Designing a nanobody against a bacterial copper-binding protein

The target is a copper-binding protein from an Acidobacteriota bacterium, possibly a single domain of it. Its site spans strands and loops bearing aromatic, methionine and charged side chains. All structures and binding outcomes here are computed, and none is measured.

Target sequence: MGPPGYPPPVMNQPYPATGIVVLINRQEGWIEINHDEIKGLMPAMQMEFWVKDKALLDNAKAGDRVDFTIIETPKGEYLTELRRATSNSPSP

Starting nanobody: QVQLVESGGGLVQPGGSLRLSCAASGSISSIRSNGWYRQAPGKQRELVAHINSNGSPYYADSVKGRFTISRDNAKNTVYLQMNSLKPEDTAVYYCNERRSGPYGSGYGGGDQYTSWGQGTQVTVSS

Structure prediction before any mutation:
Amino acid sequence: MGPPGYPPPVMNQPYPATGIVVLINRQEGWIEINHDEIKGLMPAMQMEFWVKDKALLDNAKAGDRVDFTIIETPKGEYLTELRRATSNSPSP
Amino acid sequence: QVQLVESGGGLVQPGGSLRLSCAASGSISSIRSNGWYRQAPGKQRELVAHINSNGSPYYADSVKGRFTISRDNAKNTVYLQMNSLKPEDTAVYYCNERRSGPYGSGYGGGDQYTSWGQGTQVTVSS
Repeated sequence: MGPPGYPPPVMNQPYPATGIVVLINRQEGWIEINHDEIKGLMPAMQMEFWVKDKALLDNAKAGDRVDFTIIETPKGEYLTELRRATSNSPSP
Repeated sequence: QVQLVESGGGLVQPGGSLRLSCAASGSISSIRSNGWYRQAPGKQRELVAHINSNGSPYYADSVKGRFTISRDNAKNTVYLQMNSLKPEDTAVYYCNERRSGPYGSGYGGGDQYTSWGQGTQVTVSS
């Protein structure tokens, strides 16, 4: 069941998300993100996510703003896509 | 399968304090996070506090500055220190634990990675 105030998660459907990377553990295959609200899934909070593929962790480092995707499964929430946000830089 | 047992509830006067405990049994996971939820009569269950594997806490606005979540990994126990209690804090408090492992590992055993306790009553009244 999902957190109170959110509908039950839809299994294996992608949930888009954004946040700031706090820590990456390449050896174990997880990433800690201080994430914005994930609509339909959870409020803004700081969470660790296992990645579906460890190679995704090469796409980011601590301090990066990222776009990512979560799937909900019976075994856990897994990050399936991870990209550094293509943001407007501060003033040229 | 993780089994969770809450304790520490009771009757307390406004302004008082209680410390809830949530003891886990069963196997240790490589990533675990824990939450405290509460449900008052006629209301939806709400997230009160959460602690991730690295100890980073989250608090609902209604309890910030009054409640503190902590975890003792050696005792496999999560705590909720509740200070400055108000009648509005009256509810059944539930703990949960989320345990998961690497993708495809089969970690977690059964059909779900979240376990819930059966709840402990907290009543704040004069």

Numbering runs sequentially along each chain rather than by an antibody scheme. Substitutions are always in the nanobody, and each candidate is built on and compared with the baseline, the best design so far.

In CDR2, S53 hydrogen-bonds through its backbone to target E48. What does S53R do?

Prediction: Binding is unchanged, so the starting design remains the baseline. R53 keeps that bond, forms salt bridges with target E28 and E48, and lies against target W30. The cost of desolvating and ordering arginine may offset these gains.

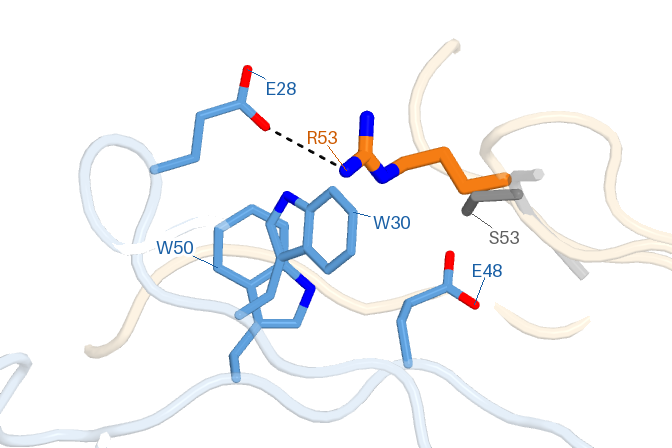
S53R near target E28, W30, E48 and W50, with the old side chain gray, the new one orange and target residues blue. The close-ups each come from a single predicted structure, whose polar contacts are dashed; the text follows the consensus of the predictions, so the two can differ.

Y58, also in CDR2, rests on target P43 and M45. How does Y58N fare?

Prediction: Computed binding goes down sharply, and no reliable pose emerges. Small, polar asparagine probably cannot replace a ring covering these nonpolar side chains.

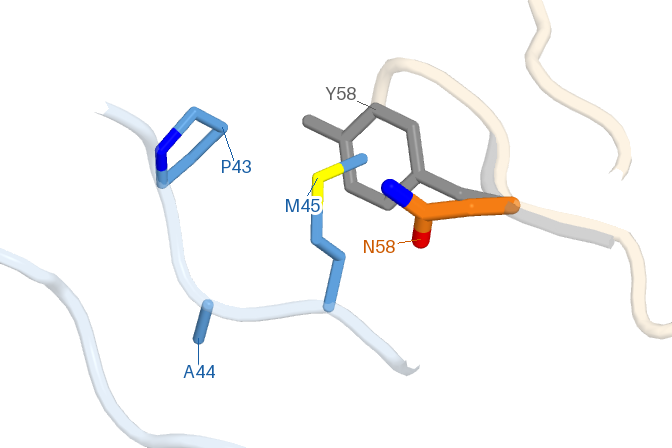
Y58N laid onto the earlier pose, near target P43, A44 and M45.

In CDR3, S100 hydrogen-bonds to target W50 through both backbone and side chain. What follows from S100F?

Prediction: The substitution is predicted to weaken binding, and the nanobody's placement becomes uncertain. Phenylalanine lacks the hydroxyl and may be too bulky here.

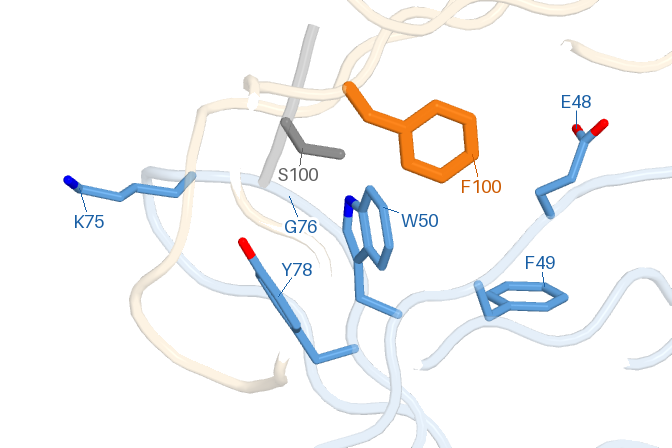
S100F near target E48, W50, K75 and Y78.

How does S100Y affect the same serine's link to target W50?

Prediction: This candidate scores far below the baseline, without a dependable pose. Tyrosine has a hydroxyl, but much farther from the backbone. Both aromatic results suggest that the position needs a small side chain.

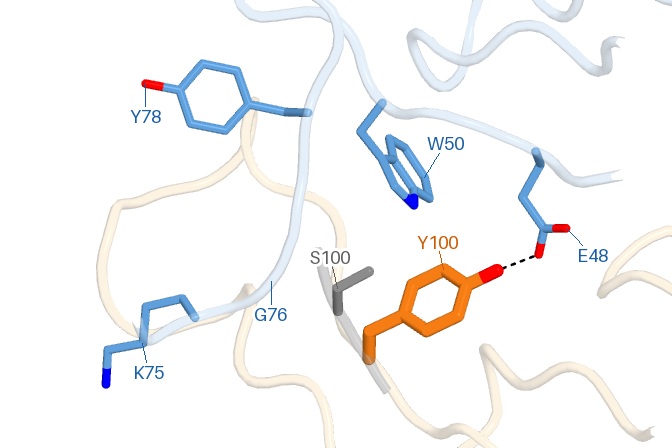
S100Y near target E48, W50, K75 and Y78.

What happens when Y58S replaces the ring that lies on target P43 and M45?

Prediction: Predicted binding is reduced, and the pose is again uncertain. Like asparagine, serine offers little nonpolar surface, which points to the ring's packing as the important feature.

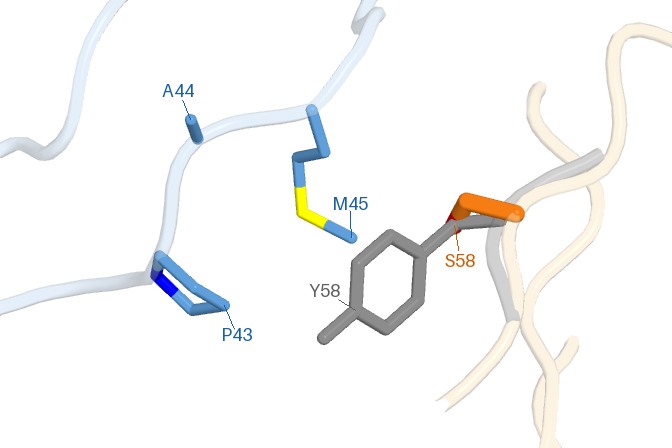
Y58S laid onto the earlier pose, near target P43, A44 and M45.

R98 in CDR3 forms a salt bridge with target E77. What is the effect of R98V?

Prediction: The change is predicted to destabilize the complex greatly, leaving no trustworthy pose. Valine has neither the charge nor the reach to pair with the glutamate, a likely cause.

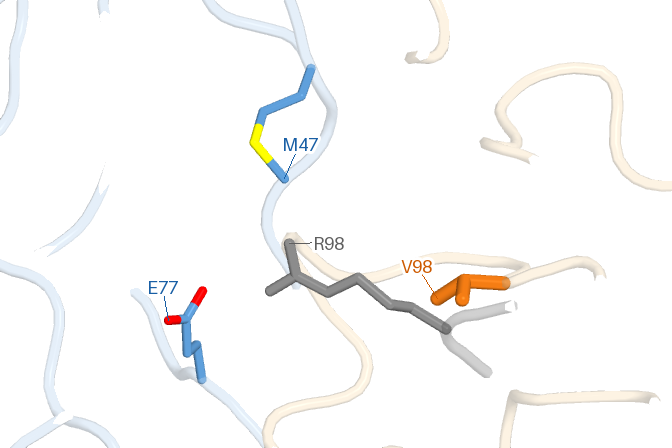
R98V near target M47 and E77.

G109 in CDR3 only grazes target K75. How does G109A compare?

Prediction: Computed binding holds level, and the baseline stays. A109 brushes target P74 and K75, apparently too lightly for its methyl group to matter.

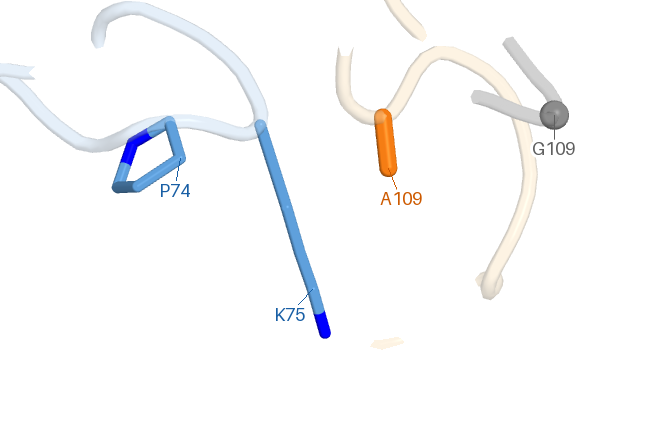
G109A near target P74 and K75, with the old binder laid onto the new pose.

N54 in CDR2 lies against target E32 and hydrogen-bonds to it, while its backbone bonds to target E48. Y103 in CDR3 rests on target K52 and Y78. What do N54S and Y103Q do together?

Prediction: The pair scores below the baseline and yields no clear pose. Serine may fall short of the glutamate, and glutamine gives up aromatic packing, but their effects cannot be separated.

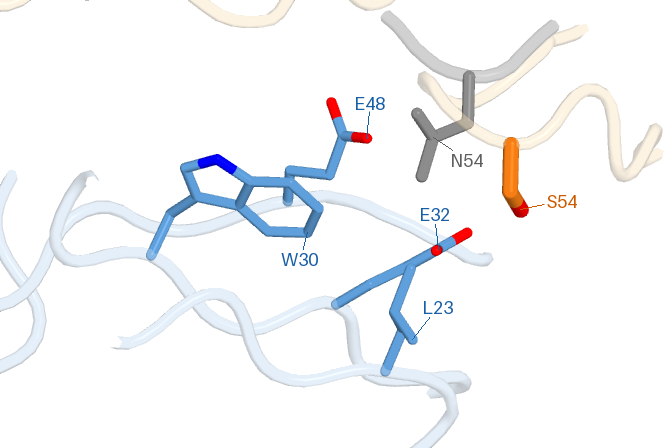
N54S near target L23, W30, E32 and E48.

What if N54R alone replaces the asparagine bonded to target E32 and E48?

Prediction: Predicted binding is improved, and N54R enters the baseline. R54 keeps the backbone bond, makes a salt bridge with target E32, and packs against target L23 and W30. Arginine probably suits this spot because its charged tip meets the acid while its long stem covers nonpolar neighbors.

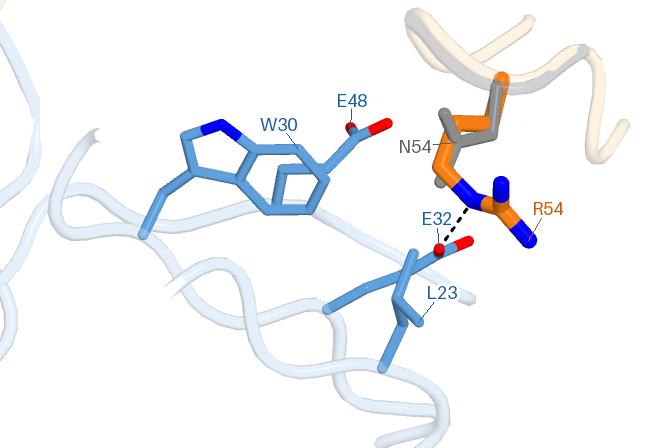
N54R near target L23, W30, E32 and E48.

N52 in CDR2 hydrogen-bonds to target E32 and the backbone of target Q46, and packs against target E48. How does N52L fare?

Prediction: Computed binding goes down. L52 touches target E32, M47 and E48 but makes neither hydrogen bond. Nanobody S30, H50 and R54 also lose packing on target W50, M47 and W30, respectively. Leucine, though similar in size, likely leaves polar groups without partners.

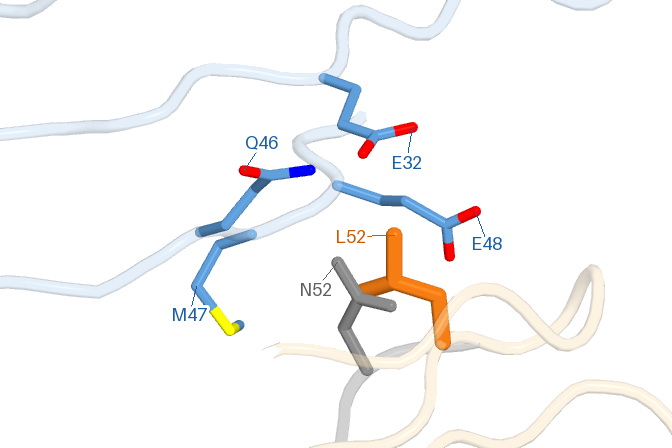
N52L near target E32, Q46, M47 and E48.

T114 in CDR3 has no lasting contact with the target. What does T114D do?

Prediction: It is predicted to strengthen binding and is carried forward. D114 makes no steady contact either, but the pose shifts. Nanobody L47 and Y58 gain packing on target M45 and A44, respectively, and nanobody S56 bonds to target E32. Nanobody S30 leaves target W50, and nanobody I31 leaves target W30 and E48. The effect seems indirect, and the contacts do not explain it.

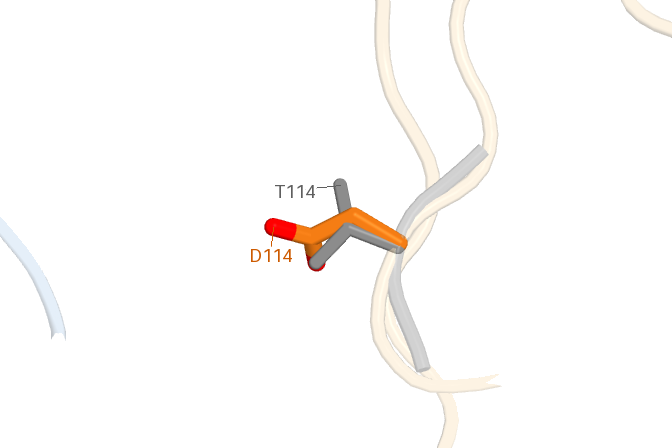
T114D with the old binder laid onto the new pose and no target residue close enough to draw.

S53 now bonds to target E48 through both backbone and side chain, and Y113 in CDR3 rests on target P9. What comes of S53F with Y113R?

Prediction: The pair is predicted to stabilize the complex, and both join the baseline. F53 keeps the backbone bond and packs on target W30, E48 and W50, while R113 forms salt bridges with target E72 and E77. Nanobody S100 gains a hydrogen bond to target W50, and nanobody S56 loses its bond to target E32. Either aromatic packing or charge pairing could account for the gain.

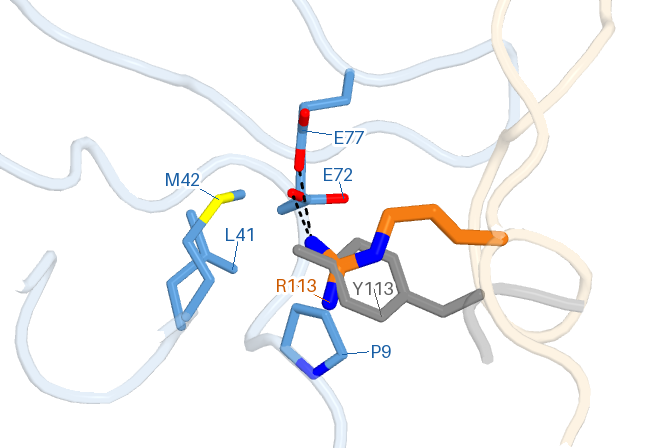
Y113R near target P9, L41, M42, E72 and E77.

With F53 against target W30, E48 and W50, and R113 paired with target E72 and E77, what do F53I and R113E do?

Prediction: Computed binding drops steeply, and the pose moves. I53 holds only target E48, and E113 merely skims target P7. Nanobody R45, R98 and G110 lose contacts with target P3, M42 and T73, respectively. Lost tryptophan packing and repulsion between acids are both plausible causes.

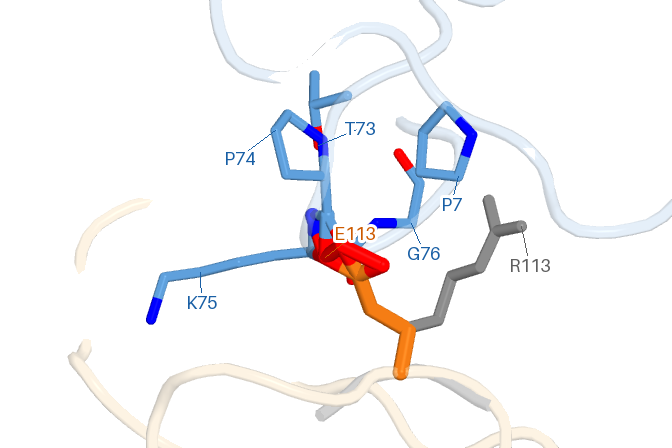
R113E near target P7, T73, P74, K75 and G76, with the old binder laid onto the new pose.

S56 in CDR2 lightly touches target E32 and Q46. How does S56P compare?

Prediction: It scores far below the baseline. P56 just grazes target L23, while nanobody R45, H50 and R98 lose packing on target P3, M47 and M42, respectively. Proline restricts the backbone and removes its amide hydrogen, so it may distort CDR2.

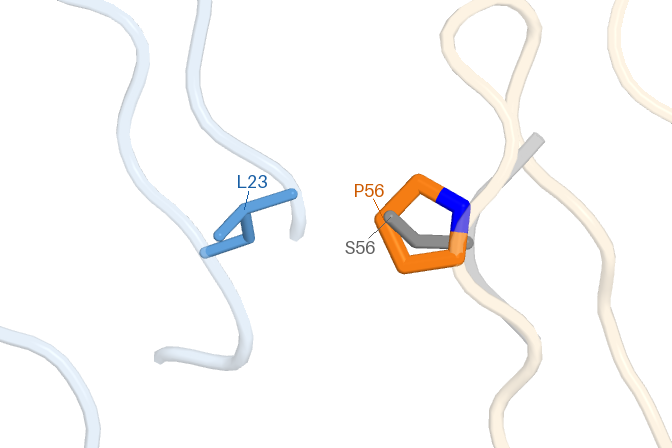
S56P near target L23, with the old binder laid onto the new pose.

Y107 in CDR3 makes only glancing contact with target K75 and G76. What follows from Y107T?

Prediction: Predicted binding is unchanged, and the baseline keeps tyrosine. T107 brushes the same residues, and nanobody S56 regains its bond to target E32. This ring apparently adds little to the interface.

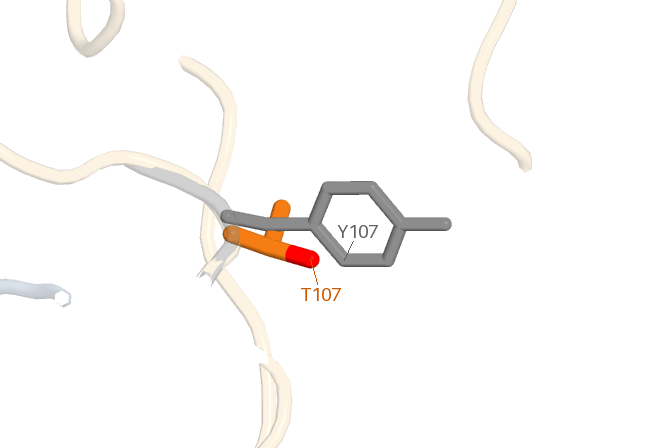
Y107T, with no target residue close enough to draw.

S56 skims target E32 and Q46, while Y103 lies on target K52 and Y78. What is the effect of S56D with Y103R?

Prediction: Together they are predicted to weaken binding severely, with no reliable pose. Each could bring like charges together, D56 near target E32 and R103 near target K52, though neither is tested alone.

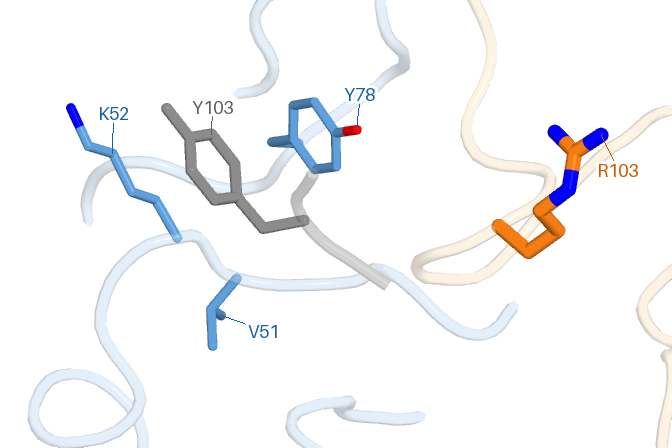
Y103R laid onto the earlier pose, near target V51, K52 and Y78.

R113 forms salt bridges with target E72 and E77. How does R113Q fare?

Prediction: It scores about level with the baseline, which keeps arginine. Q113 loses both bridges and only brushes target P9. Nanobody S56 bonds to target E32, and nanobody R98 leaves target M42. The bridges therefore seem dispensable, hinting that F53 supplies more of the earlier paired gain.

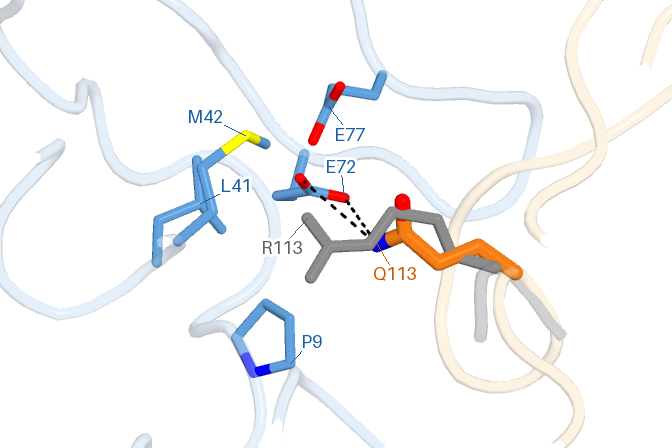
R113Q near target P9, L41, M42, E72 and E77.

What does Y103W do at the position resting on target K52 and Y78?

Prediction: Computed binding stays about the same, and tyrosine is retained. W103 packs on the same two residues, suggesting that either ring can cover the lysine's stem and the neighboring tyrosine.

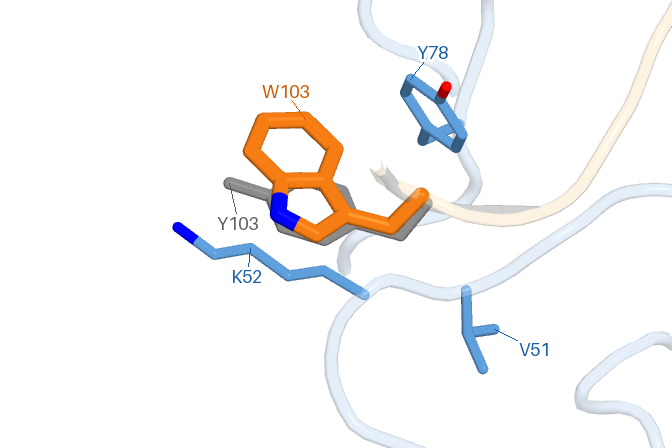
Y103W near target V51, K52 and Y78.

In CDR3, G101 grazes target W50 and Y78, and G110 shares a backbone-to-backbone hydrogen bond with target T73. What comes of G101L with G110S?

Prediction: Predicted binding is essentially unchanged, and neither is adopted. L101 lightly touches target W50, K75 and Y78, while S110 loses the bond and brushes target P74. Nanobody R98 also leaves target M42. These positions seem tolerant, though opposing effects could cancel.

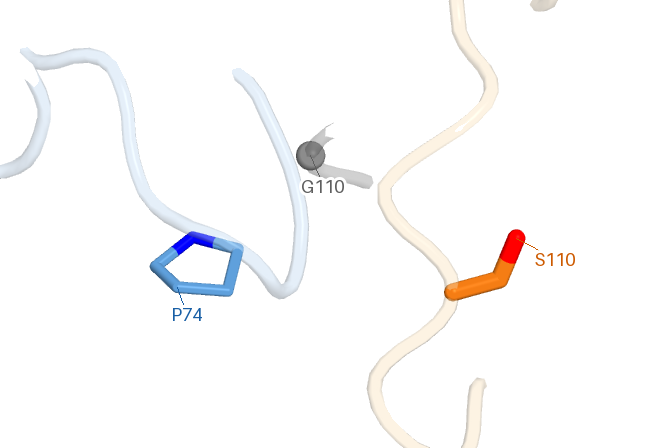
G110S near target P74, with the old binder laid onto the new pose.

The best design overall carries S53F, N54R, Y113R and T114D. Its predicted binding is far stronger than the starting nanobody's, and its interface is modelled with confidence.

Final nanobody: QVQLVESGGGLVQPGGSLRLSCAASGSISSIRSNGWYRQAPGKQRELVAHINFRGSPYYADSVKGRFTISRDNAKNTVYLQMNSLKPEDTAVYYCNERRSGPYGSGYGGGDQRDSWGQGTQVTVSS

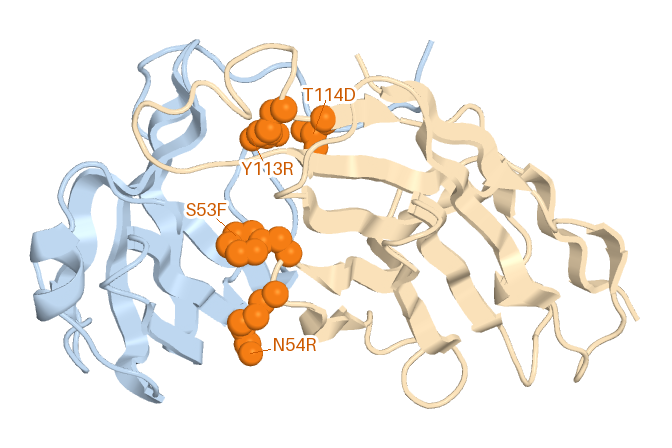
The whole final complex, with the target pale blue, the nanobody pale orange and side chains that differ from the start as orange spheres.

For this target, the predictions favor a CDR2 that combines packing with polar pairing. That means a hydrogen-bonding N52 and a long, positive R54 at target E32, probably an aromatic ring at nanobody position 53 against target W30 and W50, and nanobody Y58 over the target loop around M45. In CDR3, they favor R98 opposite target E77, a small, polar S100 beside target W50, and tyrosine or tryptophan at position 103 against target K52 and Y78. Nanobody D114 is favored without a clear contact, while positions 107 and 109 appear tolerant and position 113 accepts arginine or glutamine.

The predictions disfavor small polar residues at nanobody position 58, large rings at 100, leucine at 52, valine at 98 and proline at 56. Placing like charges near target E32, K52, E72 or E77 also looks risky, although that evidence comes only from paired substitutions.